The target was CcmA from Anaerovibrio.

Target sequence: MFDNFKKNVTKNDINTIIDKGTTIKGDINGEENMRVDGTIEGNINLGGSVYIGESGCVIGNITAKDLTIFGVVRGNVNISNRLSICARGQLEGDMITSSLNVETGGQFNGYSKMTVSLA

Starting minibinder: SESRDLRIVAPDEAERHRLLNPLVQVASRSPGVEIEFEPSLEADGRPALNVRIKLVRPSEDEDDEDDLRRLERRQDAIAEIARSMGAEVERDRR

Backbone model:
């Protein structure tokens, strides 16, 4: 039951969706969960989970609790809990996370740092 | 829920960081599995990296022994890379 928990939870708890074909230039700040199927040129700072769909593209930095990448992220990510790079996901930039999951085909290029989570 | 675990002990945090990228490349190229990484510490303070290799196969058509061999091959590959970089490897003894 690898990843099923986080995928199921985020599907049911998404509060904001940036749809395919939408481009946002600017920063997004908040406390809740977000799915990106369009393009964001700017930084994402959320207290919850971020999901980059297969058509999603983020150019900028992401700070979040959890990050799941099916699409493309170009920038640095600082994830306090779990980072998942899915089968077609691409992360170009540095990452900091407490847990990293990589599916076959998932690609990462950059410096990586893992932090021990304080229980 | 079929998985295999490794624990990789590095001499310091710099070496643990250097280990991660090659191991992520193994994960990227490993069909039919997902690989999880979590940092930890040994009792003596040395940094460690916990690695869990999980099957992603949804079908019951494949032989259980073939699945086990696939997990063991990935475990062996990761252990070999880690040892070649000067790390100690503790393996799941199942």

All structures and changes in binding described here were computed, not measured.

## Mutant 1

The binder edits Ala27→Tyr/Pro39→Gln replaced a helix residue resting against target Val102 and a strand residue lying on target Met114, Thr115 and Val116. The prediction: a far worse binder. The mutant could not be placed reliably on the target. Tyrosine may have been too bulky, or glutamine a poor match for proline's largely nonpolar patch, but the effects could not be separated.

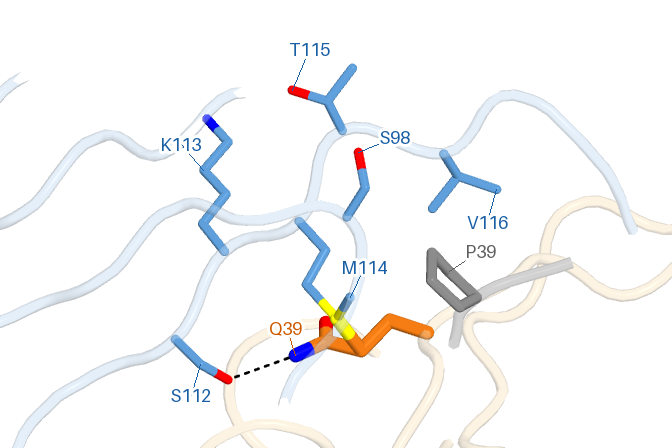
Pro39→Gln near target Met114, Thr115 and Val116, with the old side chain gray, the new one orange and target residues blue. Only one of the repeated predictions is pictured each time, with dashes for its possible hydrogen bonds; the discussion ignores those that don't recur across predictions.

## Mutant 2

Glu36→Lys changed a strand residue that formed a salt bridge with target Arg82 and leaned on target Asn101. With lysine introduced, predicted affinity fell sharply. No dependable complex emerged, plausibly because attraction to the arginine had become repulsion.

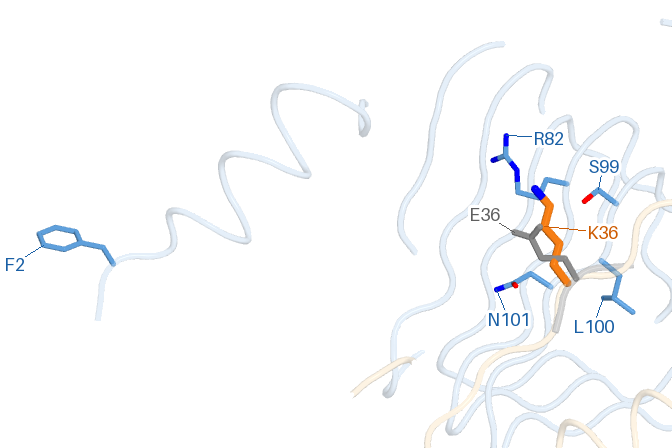
Glu36→Lys beside target Arg82 and Asn101.

## Mutant 3

Ser28→Arg altered a helix residue hydrogen-bonded to the target loop of Thr104, Gly105 and Gly106. The mutant's modelled binding fell far short of the starting design's, and its placement was uncertain. With the binder and target backbones so close here, a space that suited serine probably could not take arginine.

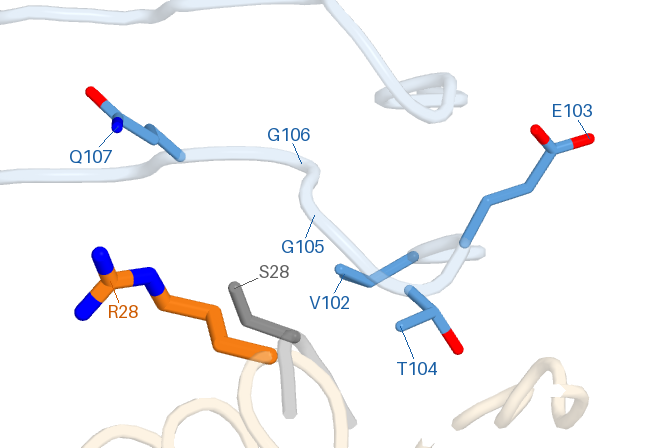
Ser28→Arg beside target Thr104, Gly105 and Gly106.

## Mutant 4

Glu38→Gln neutralized a strand residue that only grazed target Ser98, Ser99 and Met114. Built from the starting design, the mutant was predicted to be neither stronger nor weaker. Glutamine settled against target Ser99, but charge seemed to matter little beside these uncharged residues.

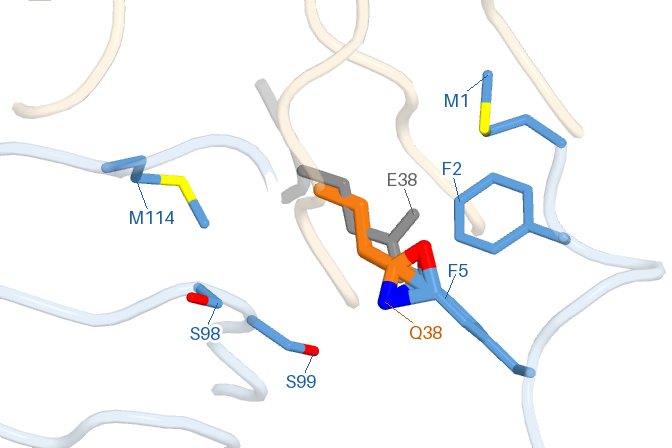
Glu38→Gln near target Ser98, Ser99 and Met114.

## Mutant 5

Glu34→Gln/Glu36→Asn removed two acids from the binder's second strand. Glu34 had pressed against the like-charged target Glu103, while Glu36 paired with target Arg82. In a word, the prediction was better, and this became the current lead.

Gln34 stayed against target Glu103 and hydrogen-bonded to target Asn101. Asn36 bonded to the backbone of target Leu100, and binder Glu38 gained a bond to target Ser99. Relief of repulsion and the new hydrogen bonds apparently outweighed the lost salt bridge, though neither edit was tested alone.

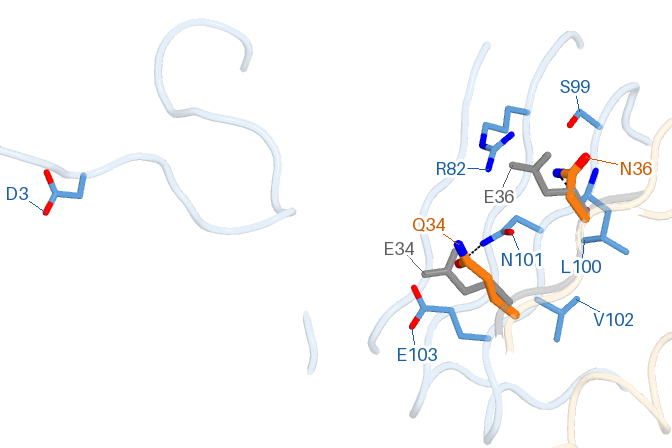
Glu34→Gln/Glu36→Asn facing target Arg82, Leu100, Asn101 and Glu103.

## Mutant 6

Asn36→Thr/Pro39→Val replaced the asparagine bonded to target Leu100 and the proline lying over target Met114 through Val116. The computed result: a much worse binder than the current lead. No trustworthy pose was available to explain it. Both mutants lacking Pro39 had fared badly, hinting that its rigid ring mattered, but each carried another edit.

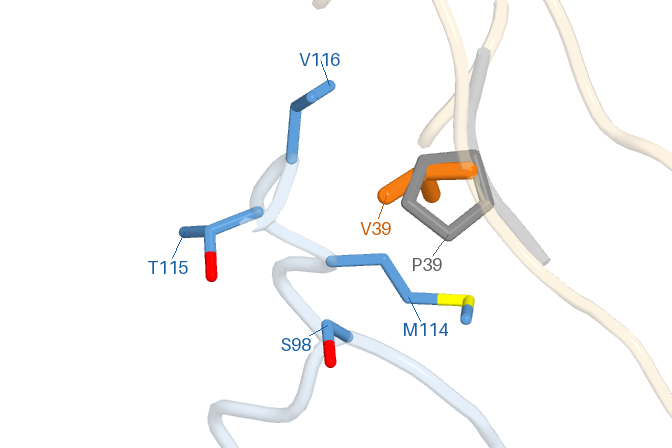
Pro39→Val near target Met114, Thr115 and Val116.

## Mutant 7

Asn21→Thr/Asn36→Asp changed a helix residue hydrogen-bonded to the target's Ser112 and Gly110 backbone, along with the strand residue bonded to target Leu100. With these edits, predicted affinity fell.

Thr21 merely brushed target Gly110. Asp36 formed a salt bridge with target Arg82 and bonded to target Asn101, but binder Lys54 now sat near that positive arginine, and binder Glu38 lost its bond to target Ser99. The salt bridge seemingly did not repay these costs.

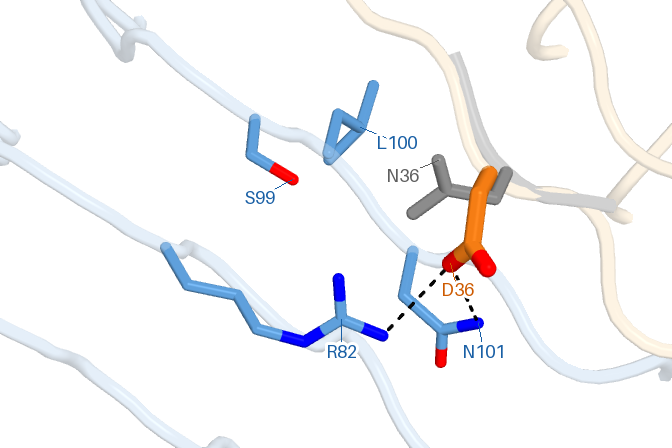
Asn36→Asp beside target Arg82, Leu100 and Asn101.

## Mutant 8

Asn21→Glu/Asn36→Glu replaced the same asparagines, the partners of target Gly110, Ser112 and Leu100. The mutant underperformed the current lead in predicted binding. Glu21 found no lasting partner, and although Glu36 regained target Arg82, the bond from binder Glu38 to target Ser99 disappeared again. Unlike an amide, a carboxylate cannot donate a hydrogen bond to a backbone carbonyl, which may have hurt at either position.

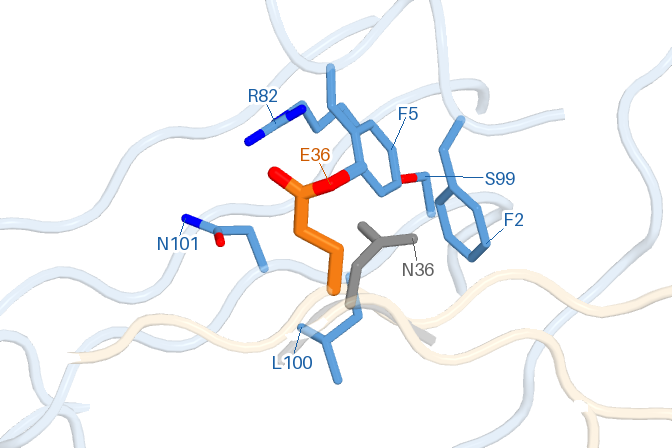
Asn36→Glu beside target Arg82, Ser99 and Asn101.

## Mutant 9

His17→Asp put an acid on the first helix where histidine had rested against target Lys113. This mutant was predicted to be the stronger binder and became the current lead.

Asp17 kept the lysine contact, and both it and binder Arg16 now hydrogen-bonded to the backbone of target Met114. A bond to target Thr104 shifted from binder Ser28 to Gly32, and binder Pro39 left target Thr115. The gain probably came from a better grip on the target backbone, perhaps helped by negative charge near the lysine.

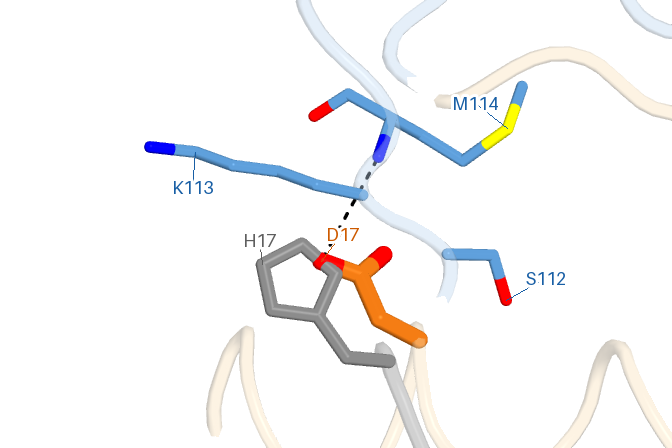
His17→Asp beside target Ser112, Lys113 and Met114.

## Mutant 10

Arg16→Lys/Gln25→Leu changed two helix residues, one bonded to the backbone of target Met114 and the other by now only skimming target Phe108. The predicted effect was, in a word, neutral, and the edits were not kept. Lys16 preserved the backbone bond, suggesting that either long hydrogen-bond donor would serve. Leu25 made no persistent contact, and binder Gly32 lost its bond to target Thr104.

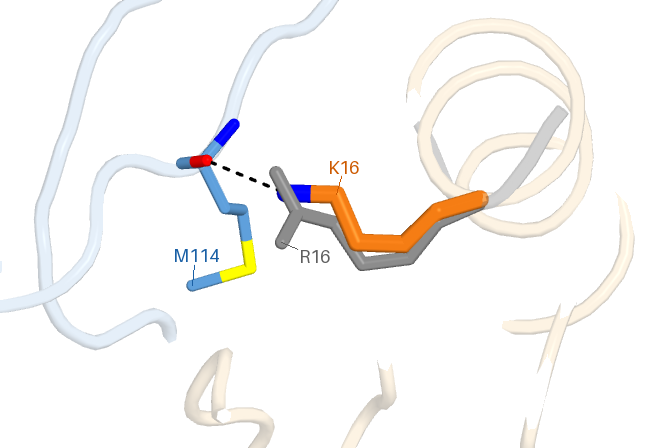
Arg16→Lys beside target Met114.

## Mutant 11

Leu49→Lys placed a charge on the binder's third strand, where leucine had only lightly met target Met114. The prediction: a far worse binder. No convincing complex was found. So slight a contact hardly explained the loss, but lysine may have disturbed the binder's own hydrophobic packing or brought an unpaired charge against the methionine.

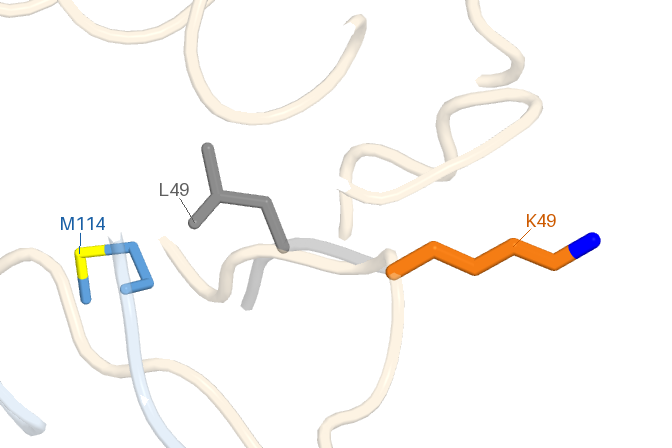
Leu49→Lys near target Met114, with the mutant laid onto the earlier design's pose.

## Mutant 12

Asn36→Ala/Phe37→Thr trimmed adjacent strand residues. In the current lead, Asn36 hydrogen-bonded to target Ser99 and Leu100, while Phe37 both paired with that leucine's backbone and packed against it. With these edits introduced, computed affinity dropped steeply.

Ala36 made only glancing contacts, and Thr37 kept the backbone pairing without the packing. Binder Glu38 let go of target Ser99, and binder Ser28 lost its bond to target Gly105. New helix contacts with target Met95, Phe108 and Ser112 evidently did not compensate, suggesting that strand pairing needed side-chain support.

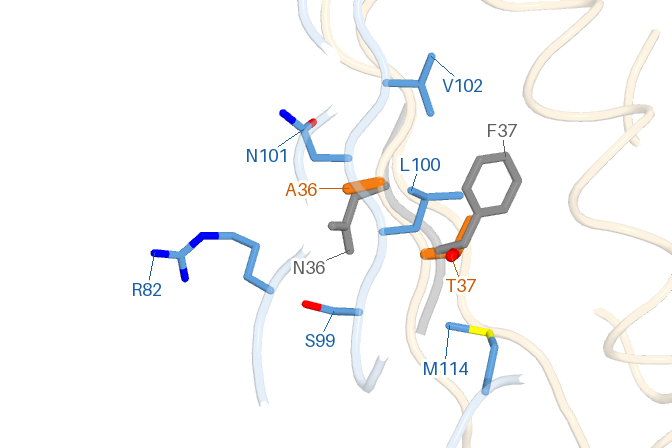
Asn36→Ala/Phe37→Thr facing target Ser99, Leu100 and Asn101.

## Mutant 13

Asp17→Arg/Ile35→Leu reversed the charge touching target Lys113 and Met114 and reshaped a strand residue whose backbone paired with target Val102. Modelled binding trailed the current lead's by a wide margin.

Leu35 kept the pairing. Arg17 hydrogen-bonded to target Tyr111 but sat close to the positive target Lys113, and neither it nor binder Arg16 bonded to target Met114. The charge reversal looked the likelier cause, although leucine could have contributed.

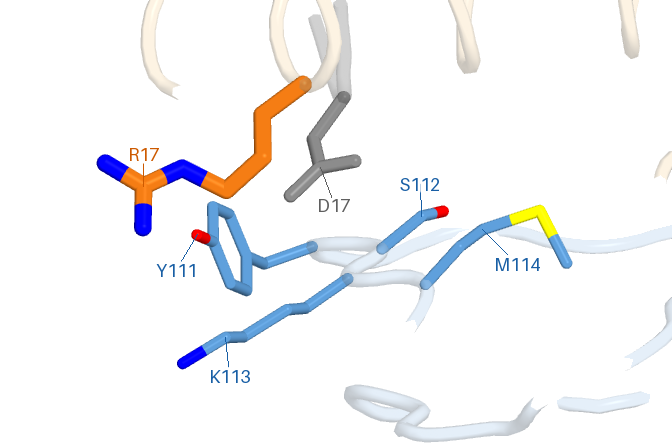
Asp17→Arg beside target Tyr111, Lys113 and Met114.

## Mutant 14

Ile35→Met/Val56→Leu changed the strand partner of target Val102 and a loop residue with no stable hold on the target. The mutant was computed to be the stronger binder and took over as the current lead.

Met35 kept the backbone pairing, Leu56 reached target Glu103, and the bond to target Thr104 returned from binder Gly32 to Ser28. Leucine's extra reach offered a plausible explanation, though flexible methionine may also have helped the strand settle.

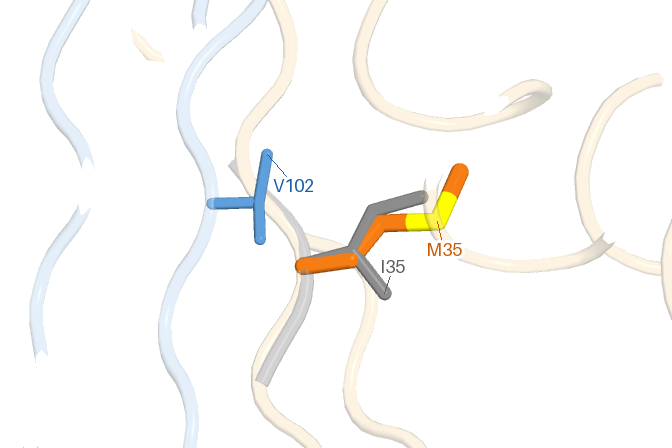
Ile35→Met beside target Val102.

## Mutant 15

Val9→Ile/Glu60→Ala altered a first-strand residue and a loop residue, neither in regular contact with the target. Neutral was the word for this prediction, and the current lead stood. The replacements also stayed clear of the target, presumably leaving the interface undisturbed.

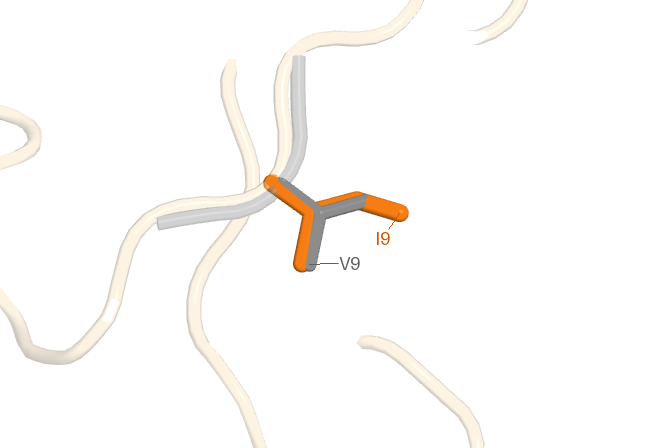
Val9→Ile, with no target residue close enough to be drawn.

## Mutant 16

Glu80→Ala removed a charge from the binder's second helix, at a position that did not engage the target. The prediction: essentially no change in binding. Alanine did not engage it either and, being comfortable in helices, probably preserved the fold.

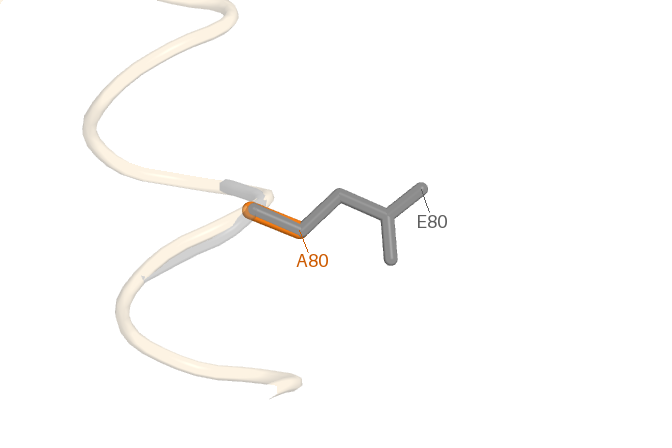
Glu80→Ala, with no target residue near enough to show.

## Mutant 17

Arg16→Phe/Leu56→Val replaced the arginine bonded to target Met114 and reverted the leucine lying against target Glu103. With both edits in place, expected affinity declined.

Phe16, whose side chain cannot donate a hydrogen bond, only brushed the methionine, and Val56 lost touch with the target. Binder Asp17 traded its bond to target Met114 for a salt bridge with target Lys113, while binder Phe37 and Pro39 gained packing on target Met114 and Thr115, respectively. Losing the backbone bonds, the loop contact or both likely outweighed those gains.

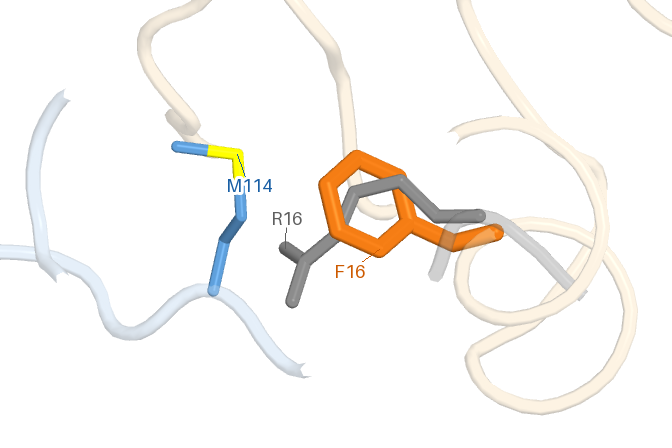
Arg16→Phe beside target Met114.

## Mutant 18

Asp92→Arg reversed a charge in a loop near the binder's C-terminus that had no consistent target contact. The mutant was modelled as neither stronger nor weaker than the current lead. Arginine found no partner either, so charge probably mattered little there.

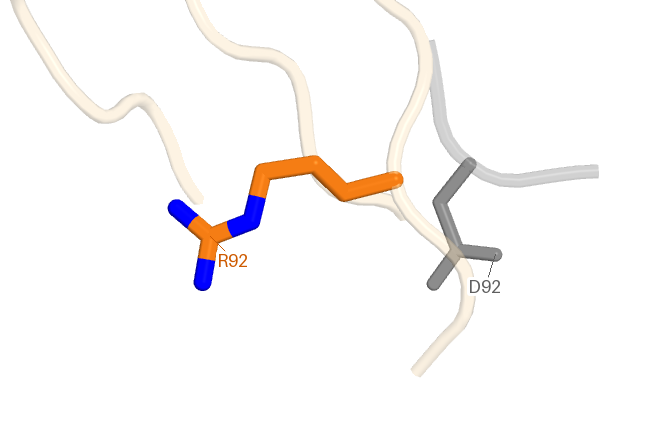
Asp92→Arg, with no target residue within drawing distance.

## Mutant 19

Asn21→Arg lengthened the helix residue hydrogen-bonded to target Gly110 and Ser112. Its predicted binding paralleled the current lead's, and the edit was not kept. Arg21 gave up those bonds and reached target Asn109 instead. Asparagine was thus replaceable, perhaps provided its successor still found a polar partner.

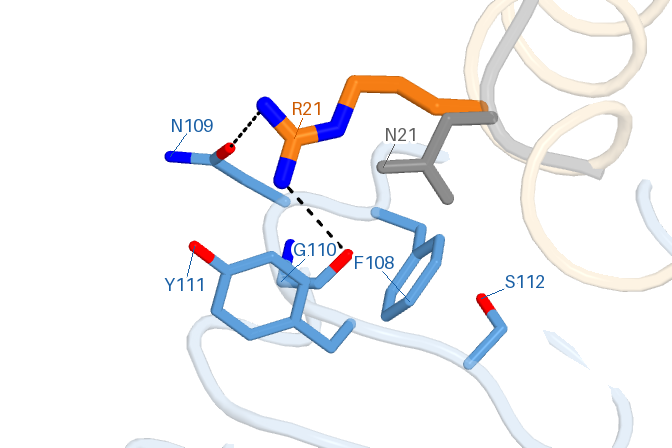
Asn21→Arg near target Asn109, Gly110 and Ser112.

## The best design and what the target favored

Mutant 14 was the best overall, predicted to bind far better than the starting design. It carried His17→Asp/Glu34→Gln/Ile35→Met/Glu36→Asn/Val56→Leu.

Final sequence: SESRDLRIVAPDEAERDRLLNPLVQVASRSPGVQMNFEPSLEADGRPALNVRIKLLRPSEDEDDEDDLRRLERRQDAIAEIARSMGAEVERDRR

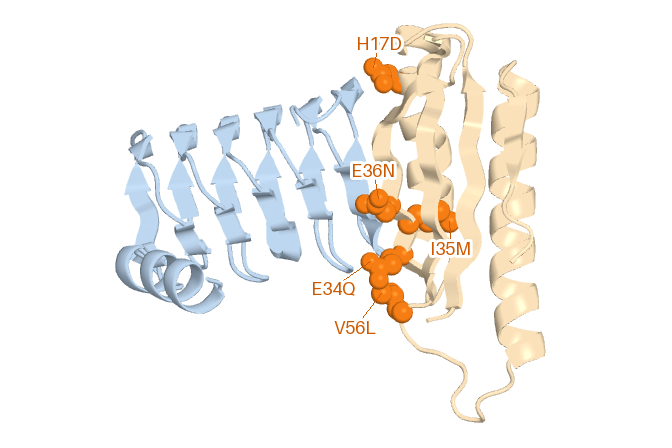
The final complex, with the target pale blue, the binder pale orange and side chains that differ from the start as orange spheres.

The predictions favored a binder strand, residues 33 to 39, running along target Ser99 to Thr104 and paired with it through the backbone. Neutral amides at binder positions 34 and 36 together did better than acids, even at the price of a salt bridge. Phe37 and Pro39 supplied nonpolar packing, and Met35 with Leu56 helped as a pair, although none of these four was tested alone.

On the binder's first helix, the predictions favored a long donor such as arginine or lysine at 16 and aspartate at 17, both holding the backbone of target Met114. They also favored a side chain able to find a hydrogen bond at 21 and a small serine at 28. Binder Leu20, Val24 and Ala27 provided a nonpolar face toward target Met114 and Val102.

The predictions argued against positive charge facing target Arg82 or Lys113, lysine at binder position 49, and bulk at 28 and possibly 27. They also disfavored trimming binder positions 36 and 37 together, while edits away from the interface offered no predicted benefit.